A two-helix minibinder against the ISPg7 transposase

The starting design was a 68-residue minibinder that laid two helices and their connecting loop against a mostly helical surface of the ISPg7 transposase from Bacteroidales. All poses and binding outcomes described here came from structure prediction, and none was measured.

Target sequence: MLKRTSKQLSMFSSLEDMLSHQHPLFQLSNKINWERFENAFSPLYCSNNARPAHPIRLMCGLLILKHLRNVSDEMVVSQWSENAYYQYFCGGLEFMPKQPCDASELVHFRNRIGEEGMELILAESIRVNTDYDNEDAINVLLAAAAYNFKKAMRVLLYLIKRINIELVSNIELVSTNFMLKYSF

Starting design: SFREQALENARKNLPLFEKVFETGKYDPALFQDALDAYKEFLRVLGSEADEFLRRADELERRFREAVQ

A model of the two together, with the target as the first chain:
Amino acid sequence: MLKRTSKQLSMFSSLEDMLSHQHPLFQLSNKINWERFENAFSPLYCSNNARPAHPIRLMCGLLILKHLRNVSDEMVVSQWSENAYYQYFCGGLEFMPKQPCDASELVHFRNRIGEEGMELILAESIRVNTDYDNEDAINVLLAAAAYNFKKAMRVLLYLIKRINIELVSNIELVSTNFMLKYSF
Amino acid sequence: SFREQALENARKNLPLFEKVFETGKYDPALFQDALDAYKEFLRVLGSEADEFLRRADELERRFREAVQ
Repeated sequence: MLKRTSKQLSMFSSLEDMLSHQHPLFQLSNKINWERFENAFSPLYCSNNARPAHPIRLMCGLLILKHLRNVSDEMVVSQWSENAYYQYFCGGLEFMPKQPCDASELVHFRNRIGEEGMELILAESIRVNTDYDNEDAINVLLAAAAYNFKKAMRVLLYLIKRINIELVSNIELVSTNFMLKYSF
Repeated sequence: SFREQALENARKNLPLFEKVFETGKYDPALFQDALDAYKEFLRVLGSEADEFLRRADELERRFREAVQ
């Protein structure tokens, strides 16, 4: 006799079991090395025994999705509550029909990880784009390229006002970011 | 050598935009945003990037025709 209160209910509540494994975002979620972010960002909380208010994978996932979908912090947080693939991407195990955090917490997280942290997140997203056959991976590549060119422009415009040798040095920094983006 | 690296990266980036365009698997708004940012970067690099800028403009024309 089948008992409804056991393993069957648990199986049907899992995002991994209910979602299509052919969905581009599901596949991208499983290609990303999320531990890379955990290792890089956890130390940023240790200076006063601070702990992250939210899982690092949630915050990194929301930032990637925000750039992928080209939406505001408020919109990506709202969309997360309605989209099971977003929840899975951010490390969710079961569907939760409410916002994962306040949108201002994305701003706080972005400030904590800094520009180098944002570059790490985007670089990993680019690294996984090897075959150009996943539309979400392709669009992350485009979002990362736009971010990197815009960053390079801000730095170059600042240094152009100085008209000195530092212009050449910042071109090298921009070139390094582009090589990471397209070497893999 | 720094300027040479920037020009080499500009040279390598254009074929990648062309490859993405040929897939058809891109969000038009993201493609336009990335191409705009690339073209602005080329303009700051100066006249040595003019060939890349011309090719980027042609790719943009093809892109805009494709999304009409």

On the binder's first helix, N13 and F17 rested on target F149, while K19, V20 and T23 covered a patch formed by target Y132, I138 and L142. In the loop, binder K25 and D27 made hydrogen bonds to target D133 and N139. The second helix ran from target L142 past A146 and F149 to M153 and L156, with a salt bridge between binder D33 and target K150. Each variant carried one swap and was compared with the working design, the best found up to that point.

K19Y was predicted to destabilize the complex severely. The lysine, on the first helix, had packed against target Y132, whereas the tyrosine variant could not be placed on the target with confidence. A flexible chain may lie along that aromatic ring more easily than a second rigid ring can, though no dependable pose was available to confirm this.

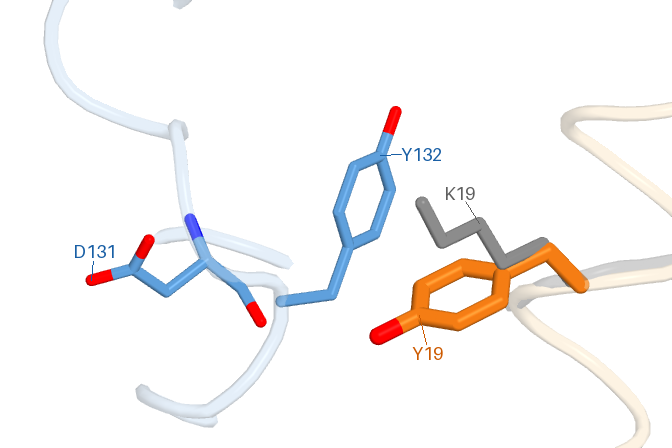
K19Y near target D131 and Y132, with the variant laid onto the earlier pose, the old side chain in gray, the new one in orange and target residues in blue. Throughout, dashed lines are the polar contacts of just the one model drawn; the text follows the consensus of the predictions, so the two can differ.

F41Y, on the second helix, also brought a large predicted loss of stability. The tyrosine kept the phenylalanine's contacts with target F149, A152 and L156 and added M153. Those neighbors are all nonpolar, so the likely cost was a hydroxyl group pushed into a site with little room and no hydrogen-bonding partner.

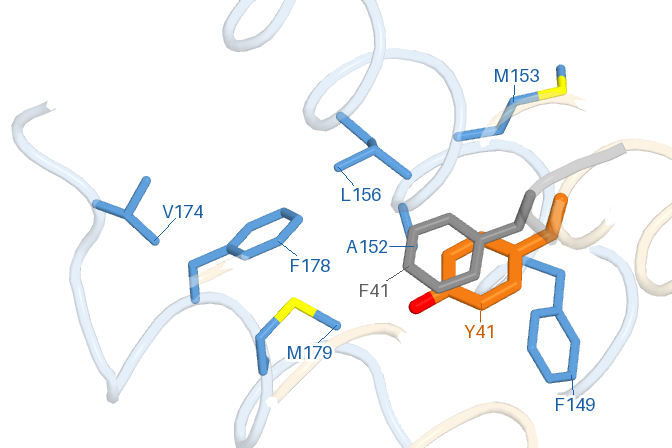
F41Y among target F149, A152, M153 and L156.

With Y26S in the loop, the modelled complex was strongly destabilized. Both side chains only grazed target I138, N139 and L142, and the one contact lost lay far away, between binder N9 and target M179. Direct contacts explained little here; the large ring may have been supporting the binder's own loop.

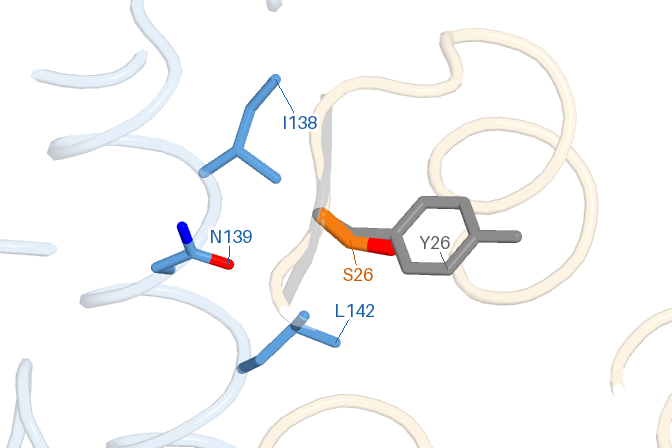
Y26S beside target I138, N139 and L142.

A37R was predicted to be highly destabilizing. The alanine had sat where the second helix met target A146 and K150, and with arginine there was no reliable pose. A methyl group lets helices approach closely, whereas a long, positive side chain would probably crowd the junction and repel the target's lysine.

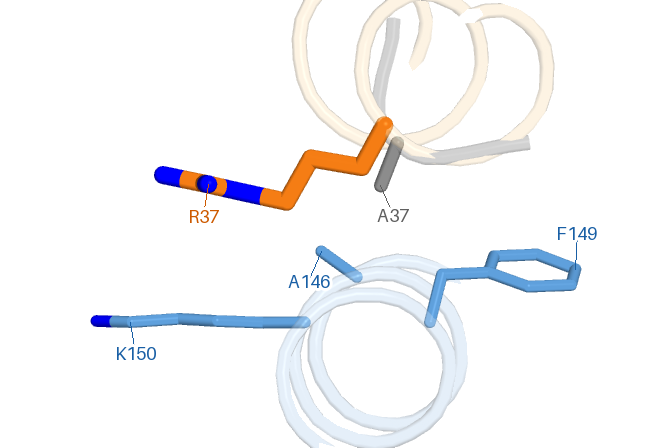
A37R facing target A146, F149 and K150.

D27N left predicted stability essentially unchanged, and the working design kept its aspartate. Both residues hydrogen-bonded to target N139 through the binder's backbone. That bond does not use the side chain, which plausibly explains why removing the charge mattered so little.

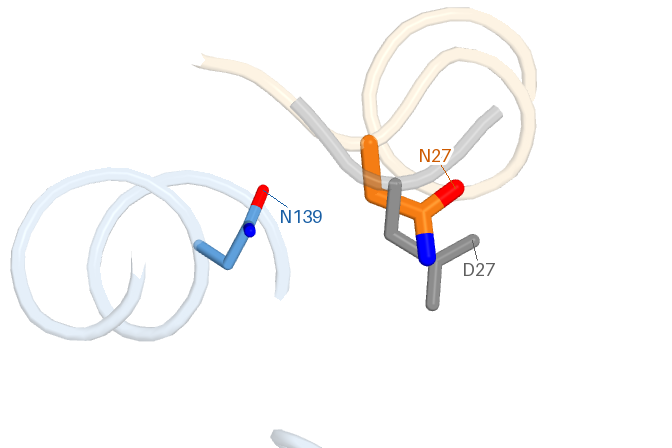
D27N next to target N139.

Predicted stability fell sharply with E40Y. The glutamate, on the second helix, had made only glancing contact with target M153, yet the tyrosine variant had no trustworthy pose. So slight a contact could not account for the result, and the negative charge may have mattered in a way that packing did not reveal.

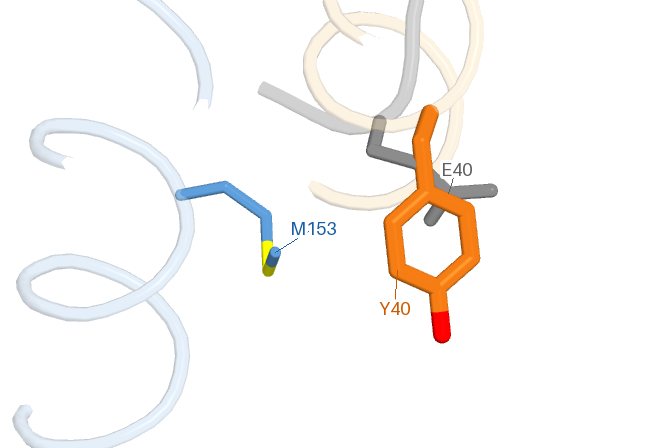
E40Y close to target M153.

The loop swap K25A was expected to destabilize the complex greatly. The lysine had hydrogen-bonded to the backbone of target D133 and packed against E135; with alanine, the binder's position became uncertain. Shortening the side chain presumably removed both a polar anchor and a positive charge suited to this acidic stretch of the target.

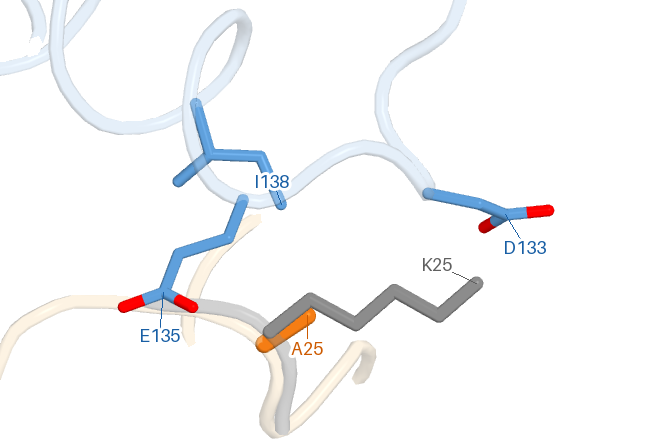
K25A with target D133, E135 and I138.

F41L was predicted to stabilize the complex, and it became the working design. The leucine still packed against target F149 and A152 but exchanged L156 for M153. Near the start of the first helix, binder F2 gained contacts with target A152 and V155, and binder R3 with L156, while binder N9 left target M179. Set beside the tyrosine result, this suggested that a smaller, wholly nonpolar side chain fitted best, perhaps letting the first helix settle closer.

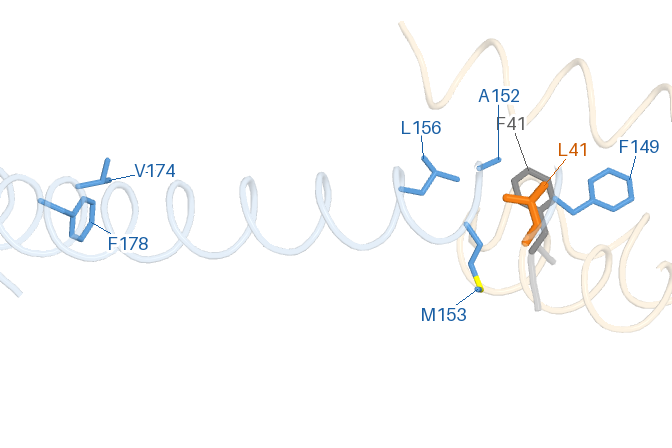
F41L among target F149, A152, M153 and L156.

On this new background, E40Q caused a large predicted destabilization. The glutamine actually packed against target M153, which the glutamate had hardly reached, so lost contact was not the explanation. Both replacements tried at this position removed a negative charge, which may have favored the binder's own helix or complemented the basic residues on this part of the target.

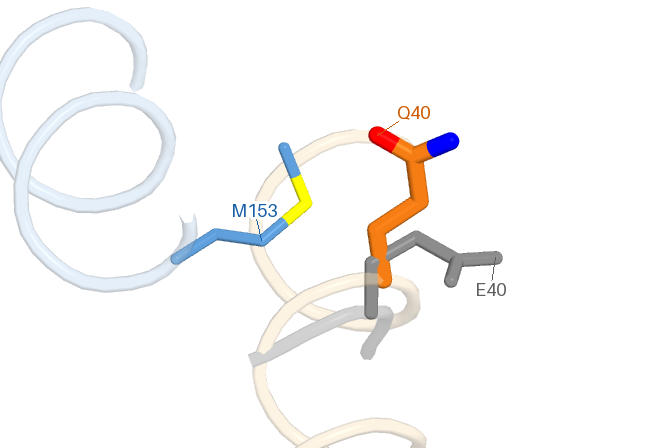
E40Q close to target M153.

For N13V, the prediction was a far less stable complex. The asparagine had lain against target F149, and the valine variant yielded no credible pose. Although valine is more hydrophobic, it branches close to the backbone and is poorly suited to helices, so it may have disturbed the first helix or met the ring awkwardly.

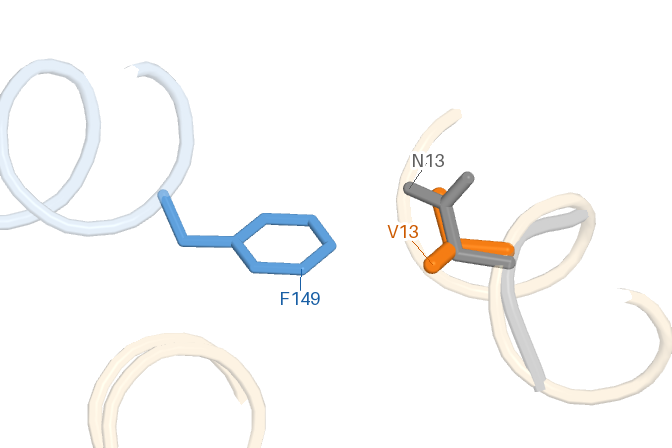
N13V beside target F149, with the variant laid onto the earlier pose.

Y38F, on the second helix, was about neutral for predicted stability and was not carried forward. The phenylalanine packed against target F149 as the tyrosine had, although binder R3 lost touch with target L156. The hydroxyl group appeared to contribute little.

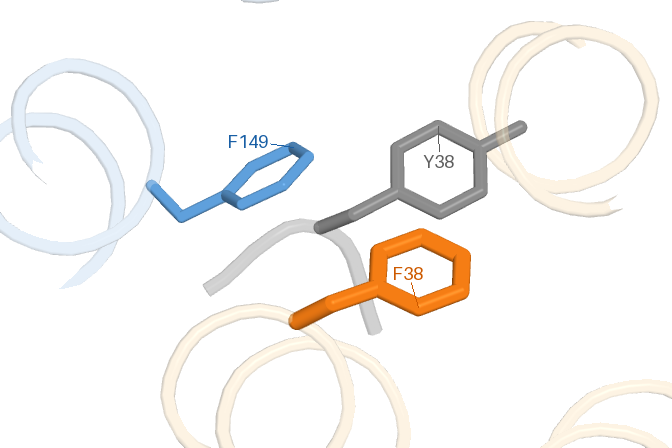
Y38F against target F149.

L30I destabilized the modelled complex by a wide margin. Near the start of the second helix, the isoleucine retained the leucine's contacts with target N139 and L142, and binder F17 gained one with L142. However, the hydrogen bond from binder K25 to target D133 disappeared, as did the packing of binder T23 on target I138 and binder A34 on target A146. Moving the branch nearer the backbone seems to have unsettled the region around the loop, even with size and hydrophobicity conserved.

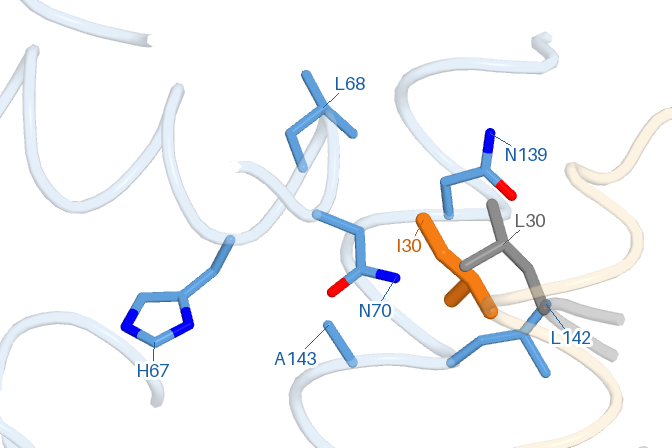
L30I with target H67, L68, N70, N139, L142 and A143.

L16M made no appreciable difference to predicted stability, so leucine stayed. From the first helix, the leucine had only brushed target Y132, whereas the methionine reached target L141. The added nonpolar contact may have been offset by the cost of ordering a more flexible side chain.

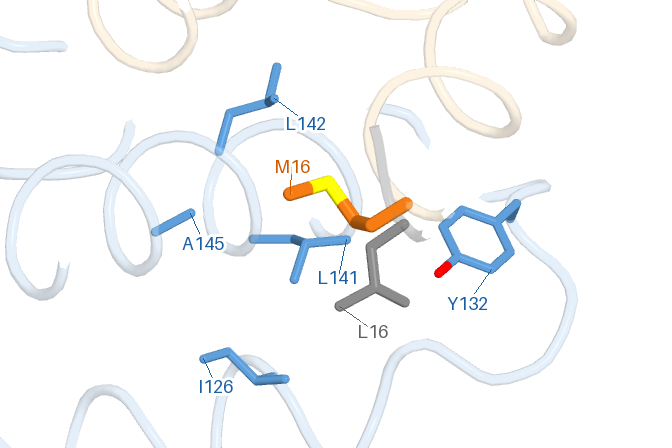
L16M near target I126, Y132 and L141.

F31M was likewise predicted neither to stabilize nor to destabilize the complex noticeably, and it was set aside. The methionine took over the ring's contact with target L142, while binder A34 slipped off target A146. This second-helix position apparently needed a nonpolar surface but did not require an aromatic one.

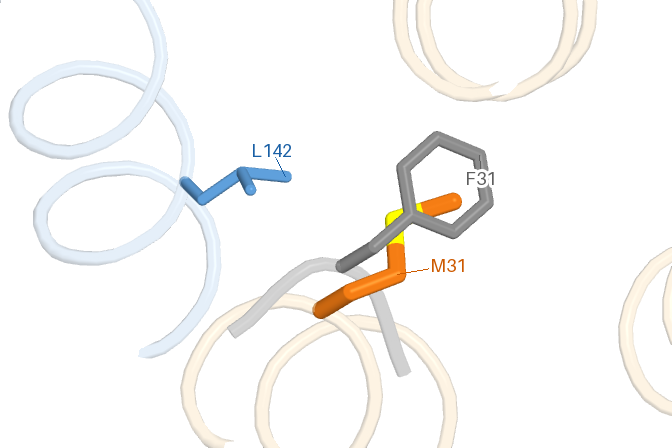
F31M against target L142.

A steep drop in predicted stability followed T23S. The threonine, at the end of the first helix, had packed against target I138, which the serine scarcely reached. Binder V20 also lost target Y132, and a new contact between binder L30 and target N70 evidently did not compensate. Threonine's extra methyl group probably helped close this hydrophobic patch.

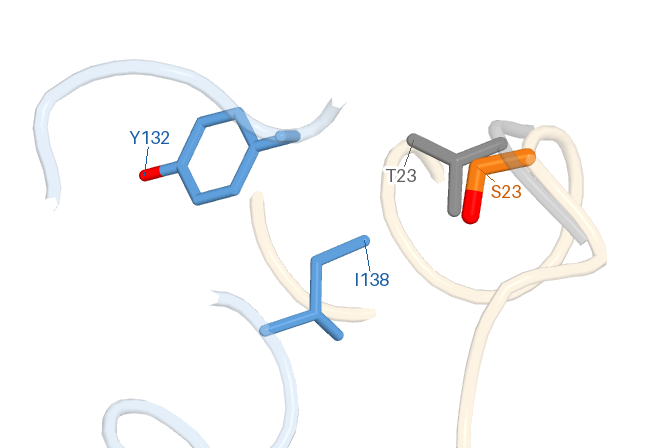
T23S near target Y132 and I138.

K19V was predicted to destabilize the complex heavily. The binder shifted on the target, and the valine packed against target I126 instead of the lysine's partner, Y132. The hydrogen bond from binder K25 to target D133 was lost, along with the contact between binder R3 and target L156. Since both a large ring and a short branched side chain had fared badly here, lysine's reach, or its charge near target D131, was probably important.

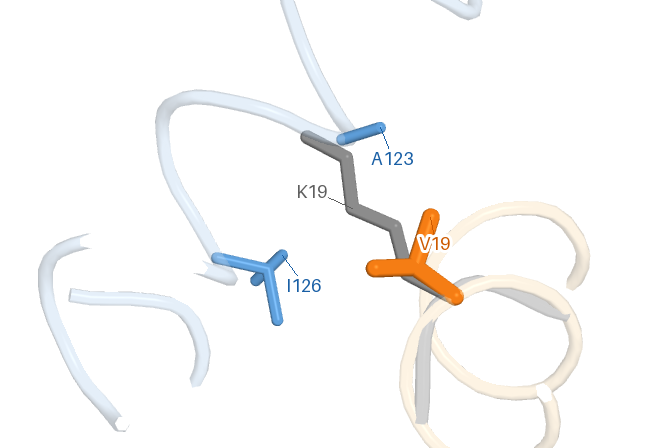
K19V near target A123 and I126, with the old binder laid onto the new pose.

Y38M stabilized the predicted complex and was adopted into the working design. Like the tyrosine, the methionine packed against target F149, but the contacts around it changed. Binder F17 gained target L142 and A145, and binder A37 took over target A146 from binder A34, while binder R3 lost target L156 and binder K25 lost target E135. Because phenylalanine had made little difference here, the benefit probably came from replacing the rigid ring with a slim, flexible chain that let neighboring residues pack more closely.

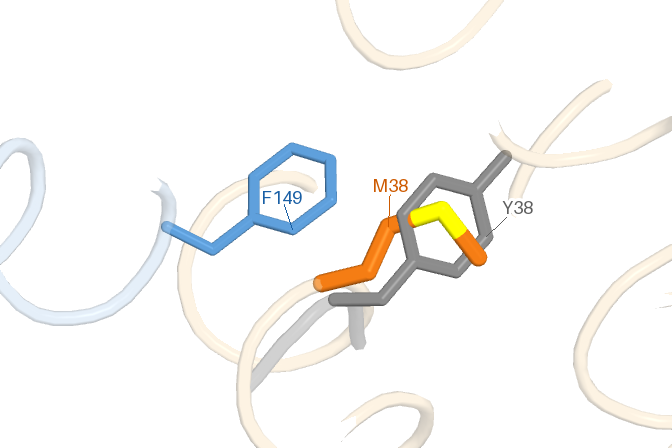
Y38M against target F149.

The best design overall was therefore F41L/Y38M. It had a confidently modelled interface and was predicted to form a more stable complex than the starting design.

Final design: SFREQALENARKNLPLFEKVFETGKYDPALFQDALDAMKELLRVLGSEADEFLRRADELERRFREAVQ

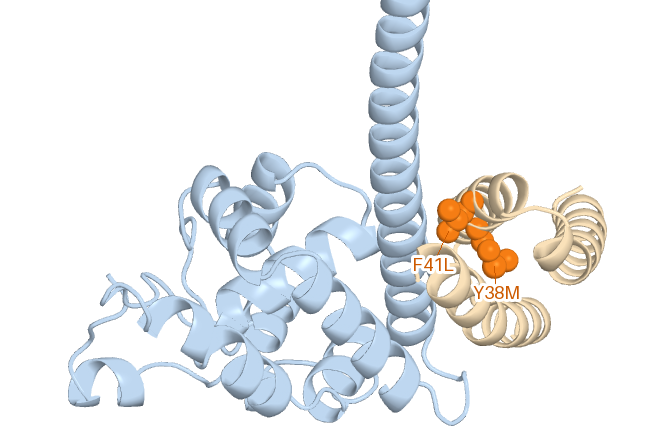
The whole final complex, with the target in pale blue, the binder in pale orange and the side chains changed by F41L/Y38M as orange spheres.

Taken together, the predictions favored close nonpolar packing along the target helix bearing L142, A146, F149 and M153. Target F149 was surrounded by binder N13, F17, M38 and L41, and target L142 by binder F17, V20, L30, F31 and A34. At binder positions 38 and 41, methionine and leucine were preferred to aromatic rings, and a hydroxyl at 41 was strongly disfavored. Position 37 favored a small alanine over arginine, and position 30 the particular shape of leucine.

Around the loop, the predictions favored keeping binder K19 against target Y132, the methyl of binder T23 against target I138, and the hydrogen bond from binder K25 to target D133. Binder Y26 and E40 were best retained despite their slight contacts, and the salt bridge from binder D33 to target K150 persisted untested. Conservative swaps were tolerated at binder positions 16, 27 and 31. The changes to avoid were new side chains branched near the backbone at 13, 19 and 30, added bulk at 19 and 37, shortening at 23, 25 and 26, and loss of the negative charge at 40.